Editing a nanobody against Anguilla interferon a3-like

The target is interferon a3-like from Anguilla, possibly a single domain of it: MGGDITDARVHVPFPKTLYTSIHKAQVDDKVKFVHASIDQIIKLFDGNLDAVTWNRLKLEHFLIILDRQSRELQKCVSSASKYEKRLNRYFRKLKKNILKQRKYDAHSWELIRKEVLRHLQRLDLIMAATKTSVN

The starting nanobody, numbered sequentially like the target, is: QVQLVESGGGLVQPGGSLRLSCVDSRSIFSRYRKNWYRQAPGKERELVAALGTDGDAWYADSVKGRFTISRDNAKNTVYLQMRDLKPEDTAVYYCNLYSVIRLRSTPWGQGTQVTVSS

Structure prediction before any mutation:
């Protein structure tokens, strides 16, 4: 069940309607959306990681996997996603209202981790539908 | 390891301008946060400007409004445009790239000297 990030002091709605739109989209648009989304997820980790308590080697491996997936999808992308502005606005809100507002503390990074996992689960479903469509 | 080459420094009068360049031969430049540091004699190296992978720029208070960081991803080059230079800006300037993927920075290069003197 997708929901919003909820902290008593911070609210960034999960973009449910964006995913509803993308489920109806053509394969090309789905691939562009997944590529743009992974790129935005990677950019979130361009921040102050000092307060992160996670295993740093596992975090590096995770980012390597995401970067590899992004580069593989790039081969299939001829132009930007039409959802790019909405994605950019949403991810900037995550950075501003979760990370920056809390000065990149451990709690803010845990909120980001949970939100990123929700996105990755949805993106996996989109990619699975893409493989089914191509068959 | 990454080999960074800083250039564009020199002697300039107060109020003058210089544009520093930093070239990296890597093909995956977009996954790096780009930083400019400076080190004046007897001082510790300090961050003066940064350009995030999302395009957001940060500047130290001492240089806001006078310095501009930018990039050309096709040329793997990061720039520092310095305007209204002051004697206090005299330092060796270093560029540095932080990999968002590898979570580590490039080694320091030789830097480029900027001297602001009347």
């Amino acid at each position: 069940m997708g929901g919003d990030i909820t902290d008593a002091r911070v609210h960034v709605p999960f973009p449910k309607t964006l995913y509803t739109s993308i489920h109806k989209a053509q394969v090309d648009d789905k691939v562009k959306f997944v590529h743009a989304s992974i790129d935005q997820i990677i950019k979130l980790f361009d921040g102050n990681l000092d307060a992160v308590t996670w295993n740093r080697l596992k975090l590096e491996h995770f980012l390597i996997i995401l970067d590899r997936q992004s580069r593989e999808l790039q081969k299939c992308v001829s132009s930007a996603s039409k959802y790019e502005k909405r994605l950019n606005r949403y991810f900037r809100k995550l950075k501003k209202n979760i990370l920056k507002q809390r000065k990149y503390d451990a709690h803010s990074w845990e909120l980001i981790r949970k939100e990123v996992l929700r996105h990755l689960q949805r993106l996996d479903l989109i990619m699975a539908a893409t493989k089914t469509s191509v068959n | 390891q990454v080999q960074l080459v800083e250039s564009g420094g020199g002697l300039v009068q107060p109020g003058g301008s210089l544009r520093l360049s930093c070239v990296d031969s890597r093909s995956i430049f977009s996954r790096y946060r780009k930083n400019w540091y400076r080190q004046a004699p007897g001082k510790e190296r300090e961050l003066v400007a940064a350009l995030g992978t999302d395009g957001d720029a940060w500047y130290a208070d001492s240089v806001k409004g006078r310095f501009t960081i930018s990039r050309d991803n096709a040329k793997n080059t990061v720039y520092l445009q310095m305007r209204d230079l002051k004697p206090e800006d005299t330092a060796v300037y270093y560029c540095n790239l932080y990999s968002v993927i590898r979570l580590r920075s490039t080694p320091w290069g030789q830097g480029t000297q900027v001297t602001v003197s009347s």

All structures and binding outcomes here are computed rather than measured.

The first mutant changes the nanobody's arginine 31 to serine and isoleucine 101 to valine. In CDR1, Arg31 forms salt bridges with the target's Asp39 and Asp67, touches Ile42 and hydrogen-bonds to Ser70. In CDR3, Ile101 rests against the target's Leu63, Ile64 and Asp67. Predicted binding is much weaker than for the starting design, which remains the reference. The mutant cannot be placed reliably on the target. Losing the arginine's charge and reach is a plausible cause, but this pair cannot separate the edits.

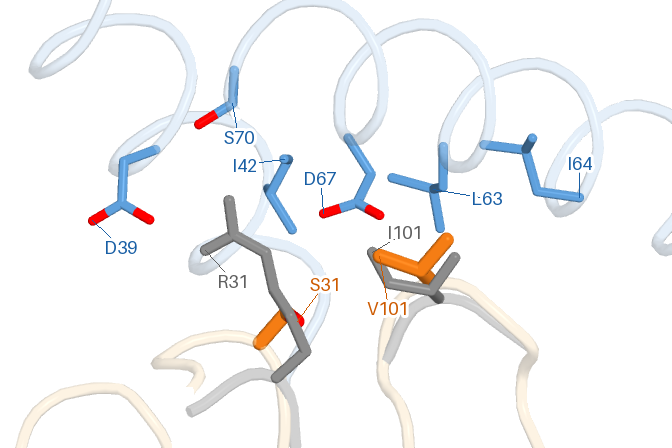
Arginine 31 to serine and isoleucine 101 to valine, with old side chains gray, new ones orange, and the target's Asp39, Ile42, Leu63, Ile64, Asp67 and Ser70 blue. Each close-up shows one of several predicted models, with close polar atoms joined by dashes; the description keeps to bonds found in a majority of the models.

The next edit is tryptophan 58 to asparagine, at a CDR2 position with no consistent target contact. Predicted binding is improved, and this mutant becomes the reference. Asn58 makes no lasting contact either, so the contacts do not explain the gain.

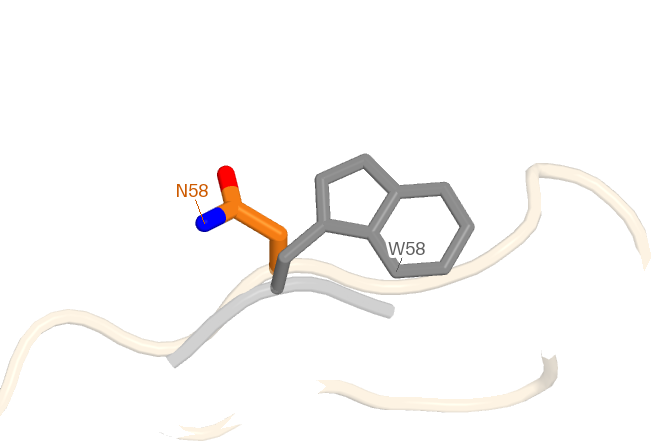
Tryptophan 58 to asparagine, with no target residue near enough to draw.

Changing arginine 33 to aspartate alters a CDR1 residue that forms a salt bridge with the target's Asp46. Predicted affinity decreases sharply, and the edit is dropped. No dependable binding geometry emerges, probably because the charge reversal turns an attraction to Asp46 into repulsion.

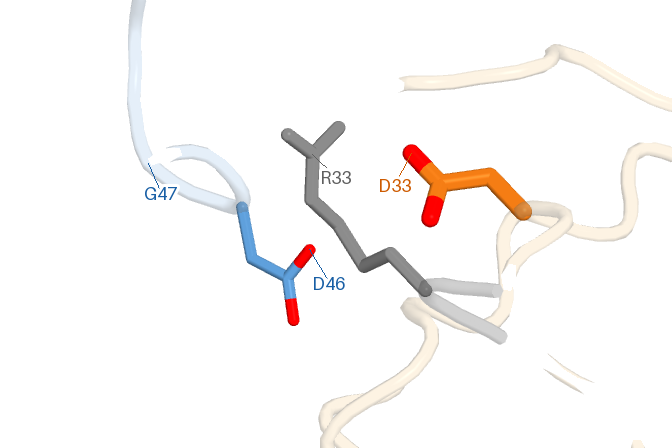
Arginine 33 to aspartate, beside the target's Asp46 and Gly47.

Another mutant combines arginine 31 to threonine with threonine 53 to arginine. Arg31 links the target's Asp39 and Asp67, while Thr53 in CDR2 lies against the target's Asp46 and hydrogen-bonds to it, including through the backbone. The pair is predicted to impair binding severely and is set aside. The complex has no well-defined arrangement. Threonine cannot replace the salt bridges at 31, and arginine may be too bulky at 53, so either could be responsible.

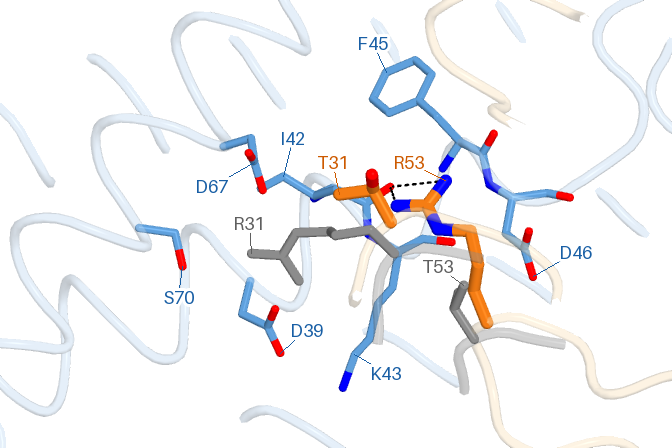
Arginine 31 to threonine and threonine 53 to arginine, near the target's Asp39, Ile42, Lys43, Phe45, Asp46, Asp67 and Ser70.

Now isoleucine 101 to valine is tried alone, shortening the side chain that meets the target's Leu63, Ile64 and Asp67. Predicted binding is essentially unchanged, and the reference keeps isoleucine. Val101 reaches the same residues, although the nanobody's Arg102 loses its salt bridge to the target's Glu60. A slightly smaller branched side chain seems adequate, which points to the Arg31 edit as the main problem in the first mutant.

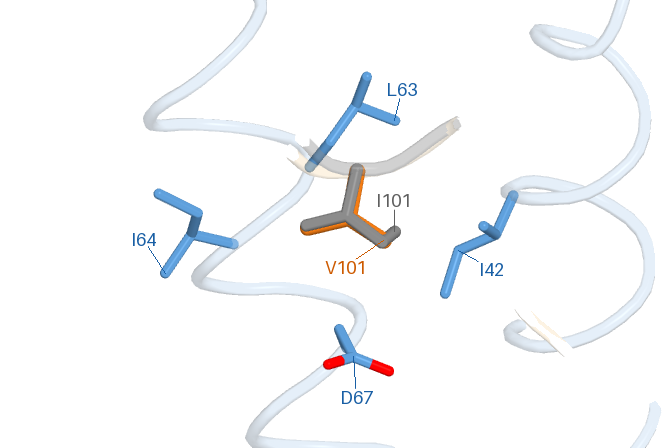
Isoleucine 101 to valine, facing the target's Ile42, Leu63, Ile64 and Asp67.

In CDR2, glycine 52 to histidine adds a side chain where the nanobody only grazes the target's Asp46. Predicted binding is stronger, making this the new reference, with Asn58 carried along. His52 sits against Asp46 and hydrogen-bonds to both its side chain and its backbone. The nanobody's Asp54 also gains a salt bridge with the target's Arg92. The ring likely fills unused space while offering the carboxylate another polar partner.

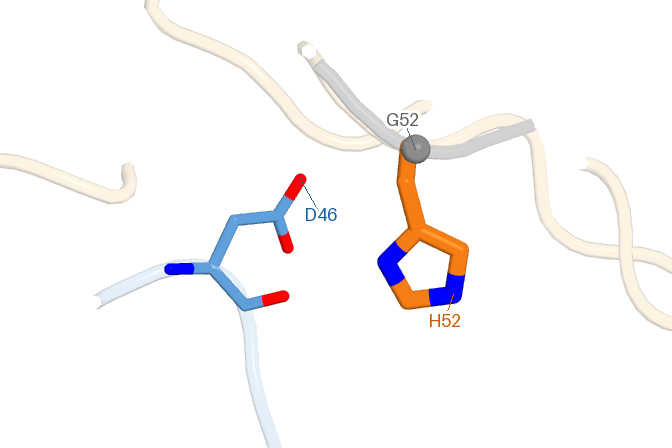
Glycine 52 to histidine, next to the target's Asp46.

Two CDR3 edits follow together: arginine 102 to leucine and leucine 103 to glycine. Arg102 pairs with the target's Glu60 and touches Ile64, while Leu103 covers the target's Leu59, Glu60 and Leu63. This mutant is far inferior by the score and is discarded. Leu102 only brushes Glu60, and Gly103 holds no contact. The nanobody shifts, and its Asp54 and Asp56 lose their salt bridges to the target's Arg92. Removing a charge pair and a hydrophobic contact at once probably unseats the loop.

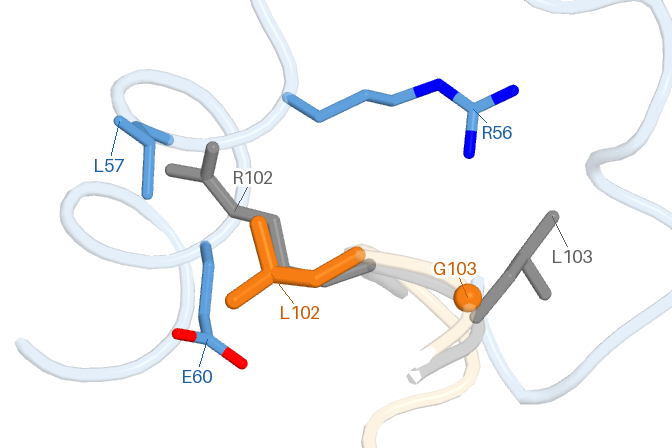
Arginine 102 to leucine and leucine 103 to glycine, with the old nanobody laid onto the new pose near the target's Arg56, Leu57 and Glu60.

The edit isoleucine 101 to valine returns, now with His52 present and Ile101 still against the target's Leu63, Ile64 and Asp67. Predicted affinity stays about level, so the reference stands. Valine again preserves those contacts, suggesting that isoleucine's extra carbon contributes little.

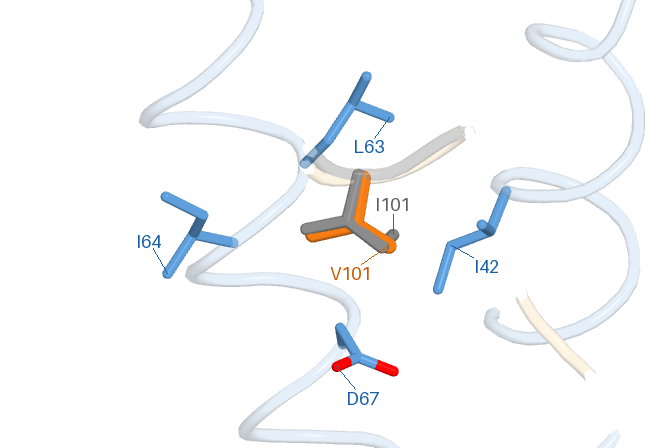
Isoleucine 101 to valine, among the target's Ile42, Leu63, Ile64 and Asp67.

The next mutant pairs threonine 53 to serine with arginine 102 to serine. Thr53 hydrogen-bonds to and presses against the target's Asp46, and Arg102 engages the target's Glu60 and Ile64. Predicted binding is reduced, and neither edit is kept. Ser53 retains the hydrogen bonds but loses the close packing, while Ser102 scarcely reaches Glu60. The nanobody's Asp54 newly touches the target's Lys43, apparently too little to offset what the two smaller side chains give up.

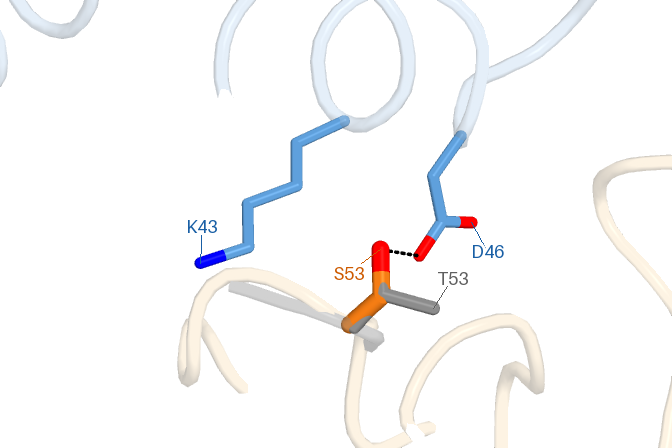
Threonine 53 to serine, beside the target's Lys43 and Asp46.

Next come phenylalanine 29 to serine and leucine 103 to isoleucine. Phe29 in CDR1 has no regular target contact, whereas Leu103 lies on the target's Leu59, Glu60 and Leu63. Predicted affinity increases, and both edits join the reference. Ser29 makes no stable contact, and Ile103 keeps leucine's partners. Elsewhere, the nanobody's Arg33 adds packing and a backbone hydrogen bond with the target's Asp46, and its Ile101 reaches the target's Ile42, though its Arg104 loses a salt bridge to Glu60. The loops may settle more snugly, but neither edit can be credited alone.

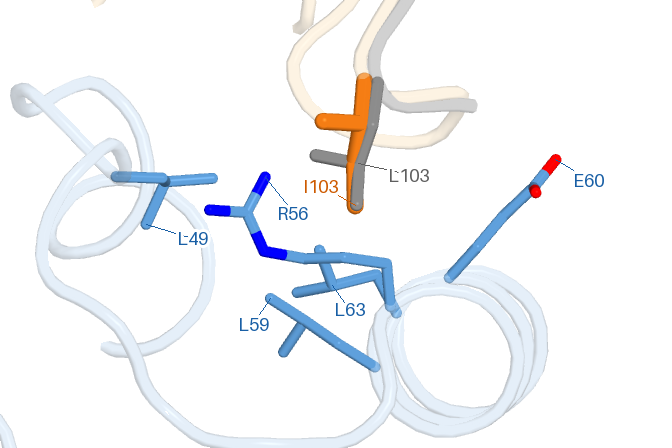
Leucine 103 to isoleucine, near the target's Leu49, Arg56, Leu59, Glu60 and Leu63.

A further mutant carries isoleucine 101 to glutamine and isoleucine 103 to glutamate. Between them, these isoleucines cover the target's Ile42, Leu59, Glu60, Leu63, Ile64 and Asp67. Predicted binding is far weaker, and the reference is retained. The mutant's position on the target is uncertain. Polar groups probably suit this largely hydrophobic patch poorly, and Glu103 would bring a negative charge close to the target's Glu60.

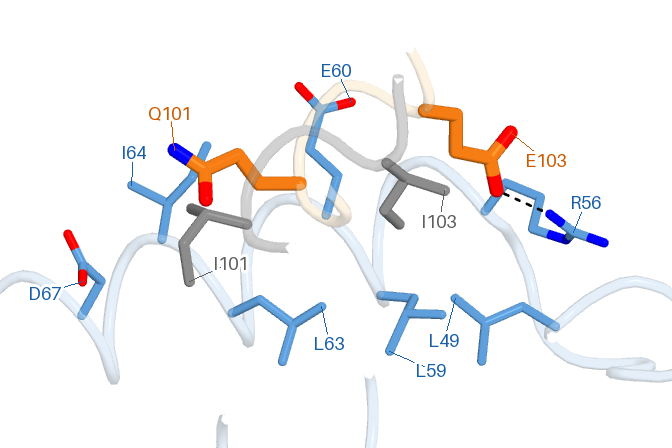
Isoleucine 101 to glutamine and isoleucine 103 to glutamate, with the target's Leu49, Arg56, Leu59, Glu60, Leu63, Ile64 and Asp67.

The edits threonine 53 to asparagine and valine 100 to serine both involve neighbors of the target's Asp46. Thr53 hydrogen-bonds to it, and Val100 in CDR3 nestles against it and the target's Phe45. Predicted binding is greatly reduced, so both are dropped. No trustworthy complex is obtained. Serine may leave Phe45 without a nonpolar partner, and asparagine may fit less neatly than threonine.

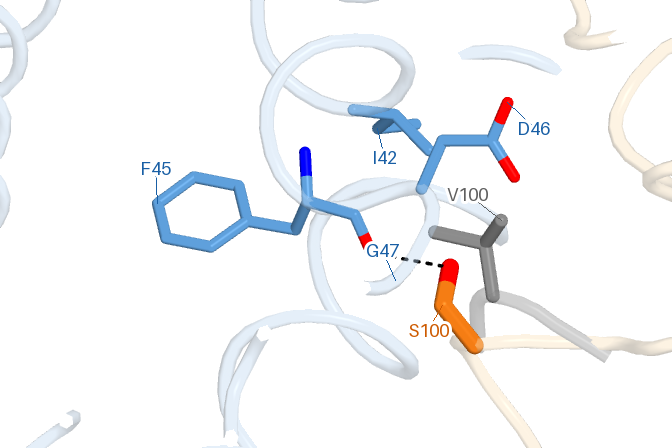
Valine 100 to serine, beside the target's Ile42, Phe45, Asp46 and Gly47.

A single edit, arginine 31 to leucine, replaces the residue that contacts the target's Asp39, Ile42, Asp67 and Ser70. It is predicted to impair binding heavily, and arginine stays. The mutant has no convincing placement. Leucine might still touch Ile42, but like serine and threonine it cannot form salt bridges, so the long, positively charged side chain appears to be what matters.

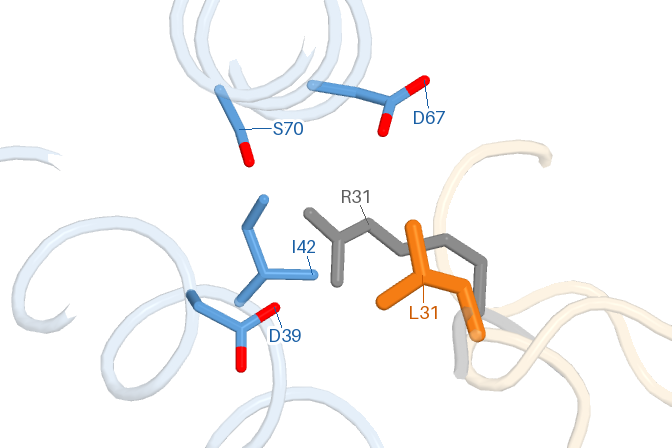
Arginine 31 to leucine, with the mutant laid onto the reference's pose near the target's Asp39, Ile42, Asp67 and Ser70.

Another pair is threonine 53 to glutamine and valine 100 to isoleucine, enlarging the residues that meet the target's Asp46 and, for Val100, Phe45. Predicted affinity decreases substantially, and the pair is discarded. Gln53 touches the target's Lys43 and Asp46 and keeps the backbone hydrogen bond but loses the other one. Ile100 retains valine's partners. The nanobody's Arg33 gives up its recently gained contacts with Asp46, and its Ile101 leaves the target's Ile42. Extra bulk at either position may push the surfaces apart.

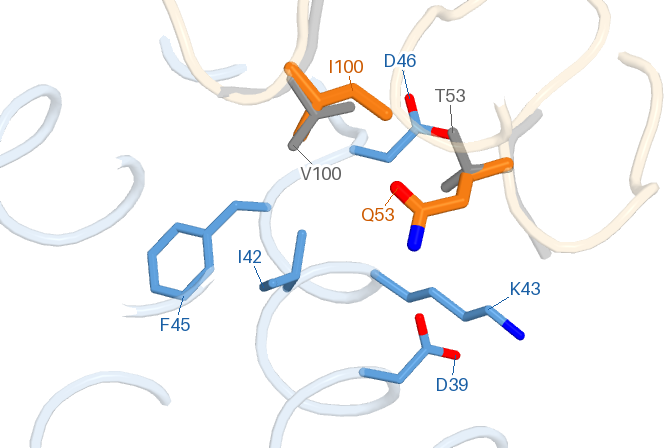
Threonine 53 to glutamine and valine 100 to isoleucine, near the target's Asp39, Ile42, Lys43, Phe45 and Asp46.

The next mutant has isoleucine 101 to leucine and arginine 102 to leucine. Ile101 contacts the target's Ile42, Leu63, Ile64 and Asp67, and Arg102 meets the target's Glu60 and Ile64. Predicted binding is weaker, and the reference is unchanged. Leu101 keeps only Leu63 and Asp67, while Leu102 leans on Glu60 without a charge pair. The nanobody's Arg104 regains its salt bridge to Glu60, but neither leucine reaches Ile64, which may contribute to the decline.

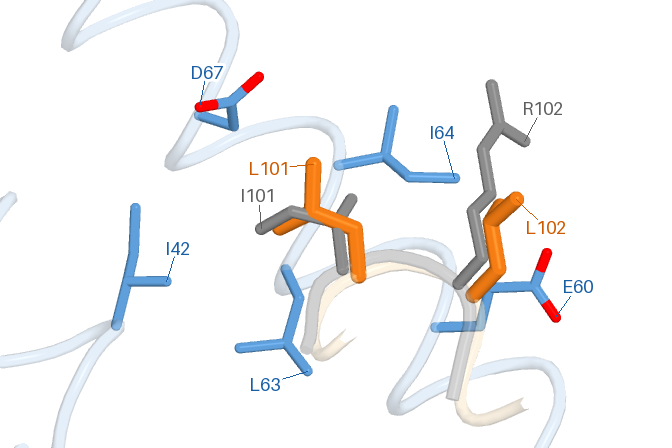
Isoleucine 101 to leucine and arginine 102 to leucine, facing the target's Ile42, Glu60, Leu63, Ile64 and Asp67.

The best design overall carries phenylalanine 29 to serine, glycine 52 to histidine, tryptophan 58 to asparagine and leucine 103 to isoleucine. Its predicted binding is much stronger than the starting nanobody's, and its interface is modelled with confidence.

Its sequence is: QVQLVESGGGLVQPGGSLRLSCVDSRSISSRYRKNWYRQAPGKERELVAALHTDGDANYADSVKGRFTISRDNAKNTVYLQMRDLKPEDTAVYYCNLYSVIRIRSTPWGQGTQVTVSS

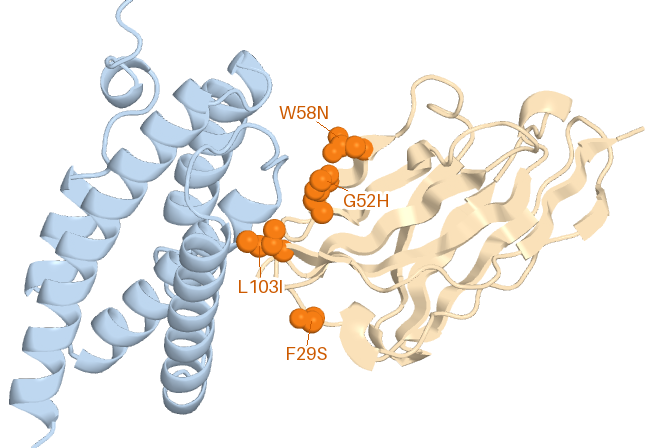
The whole final complex, with the target pale blue, the nanobody pale orange and the side chains that differ from the start as orange spheres.

Against this target, the predictions favor complementary charges around a hydrophobic patch. The nanobody's Arg31 serves the target's Asp39 and Asp67, and its Arg33 serves the target's Asp46, which also welcomes hydrogen bonds from the nanobody's His52 and Thr53. The nanobody's Arg102 pairs with the target's Glu60, and every mutant lacking it fares worse, though always alongside another edit. The nanobody's Asp54 and Asp56 face the target's Arg92 and Lys95, but their importance is untested.

On the patch formed by the target's Ile42, Phe45, Leu59, Leu63 and Ile64, the predictions favor compact, branched nonpolar side chains from the nanobody: valine at 100, isoleucine or valine at 101, and isoleucine or leucine at 103. They argue most directly against removing the charge at 31 or reversing it at 33. On the less certain evidence of paired edits, they also discourage polar residues at 100, 101 and 103, glycine at 103, and extra bulk at 53 and 100.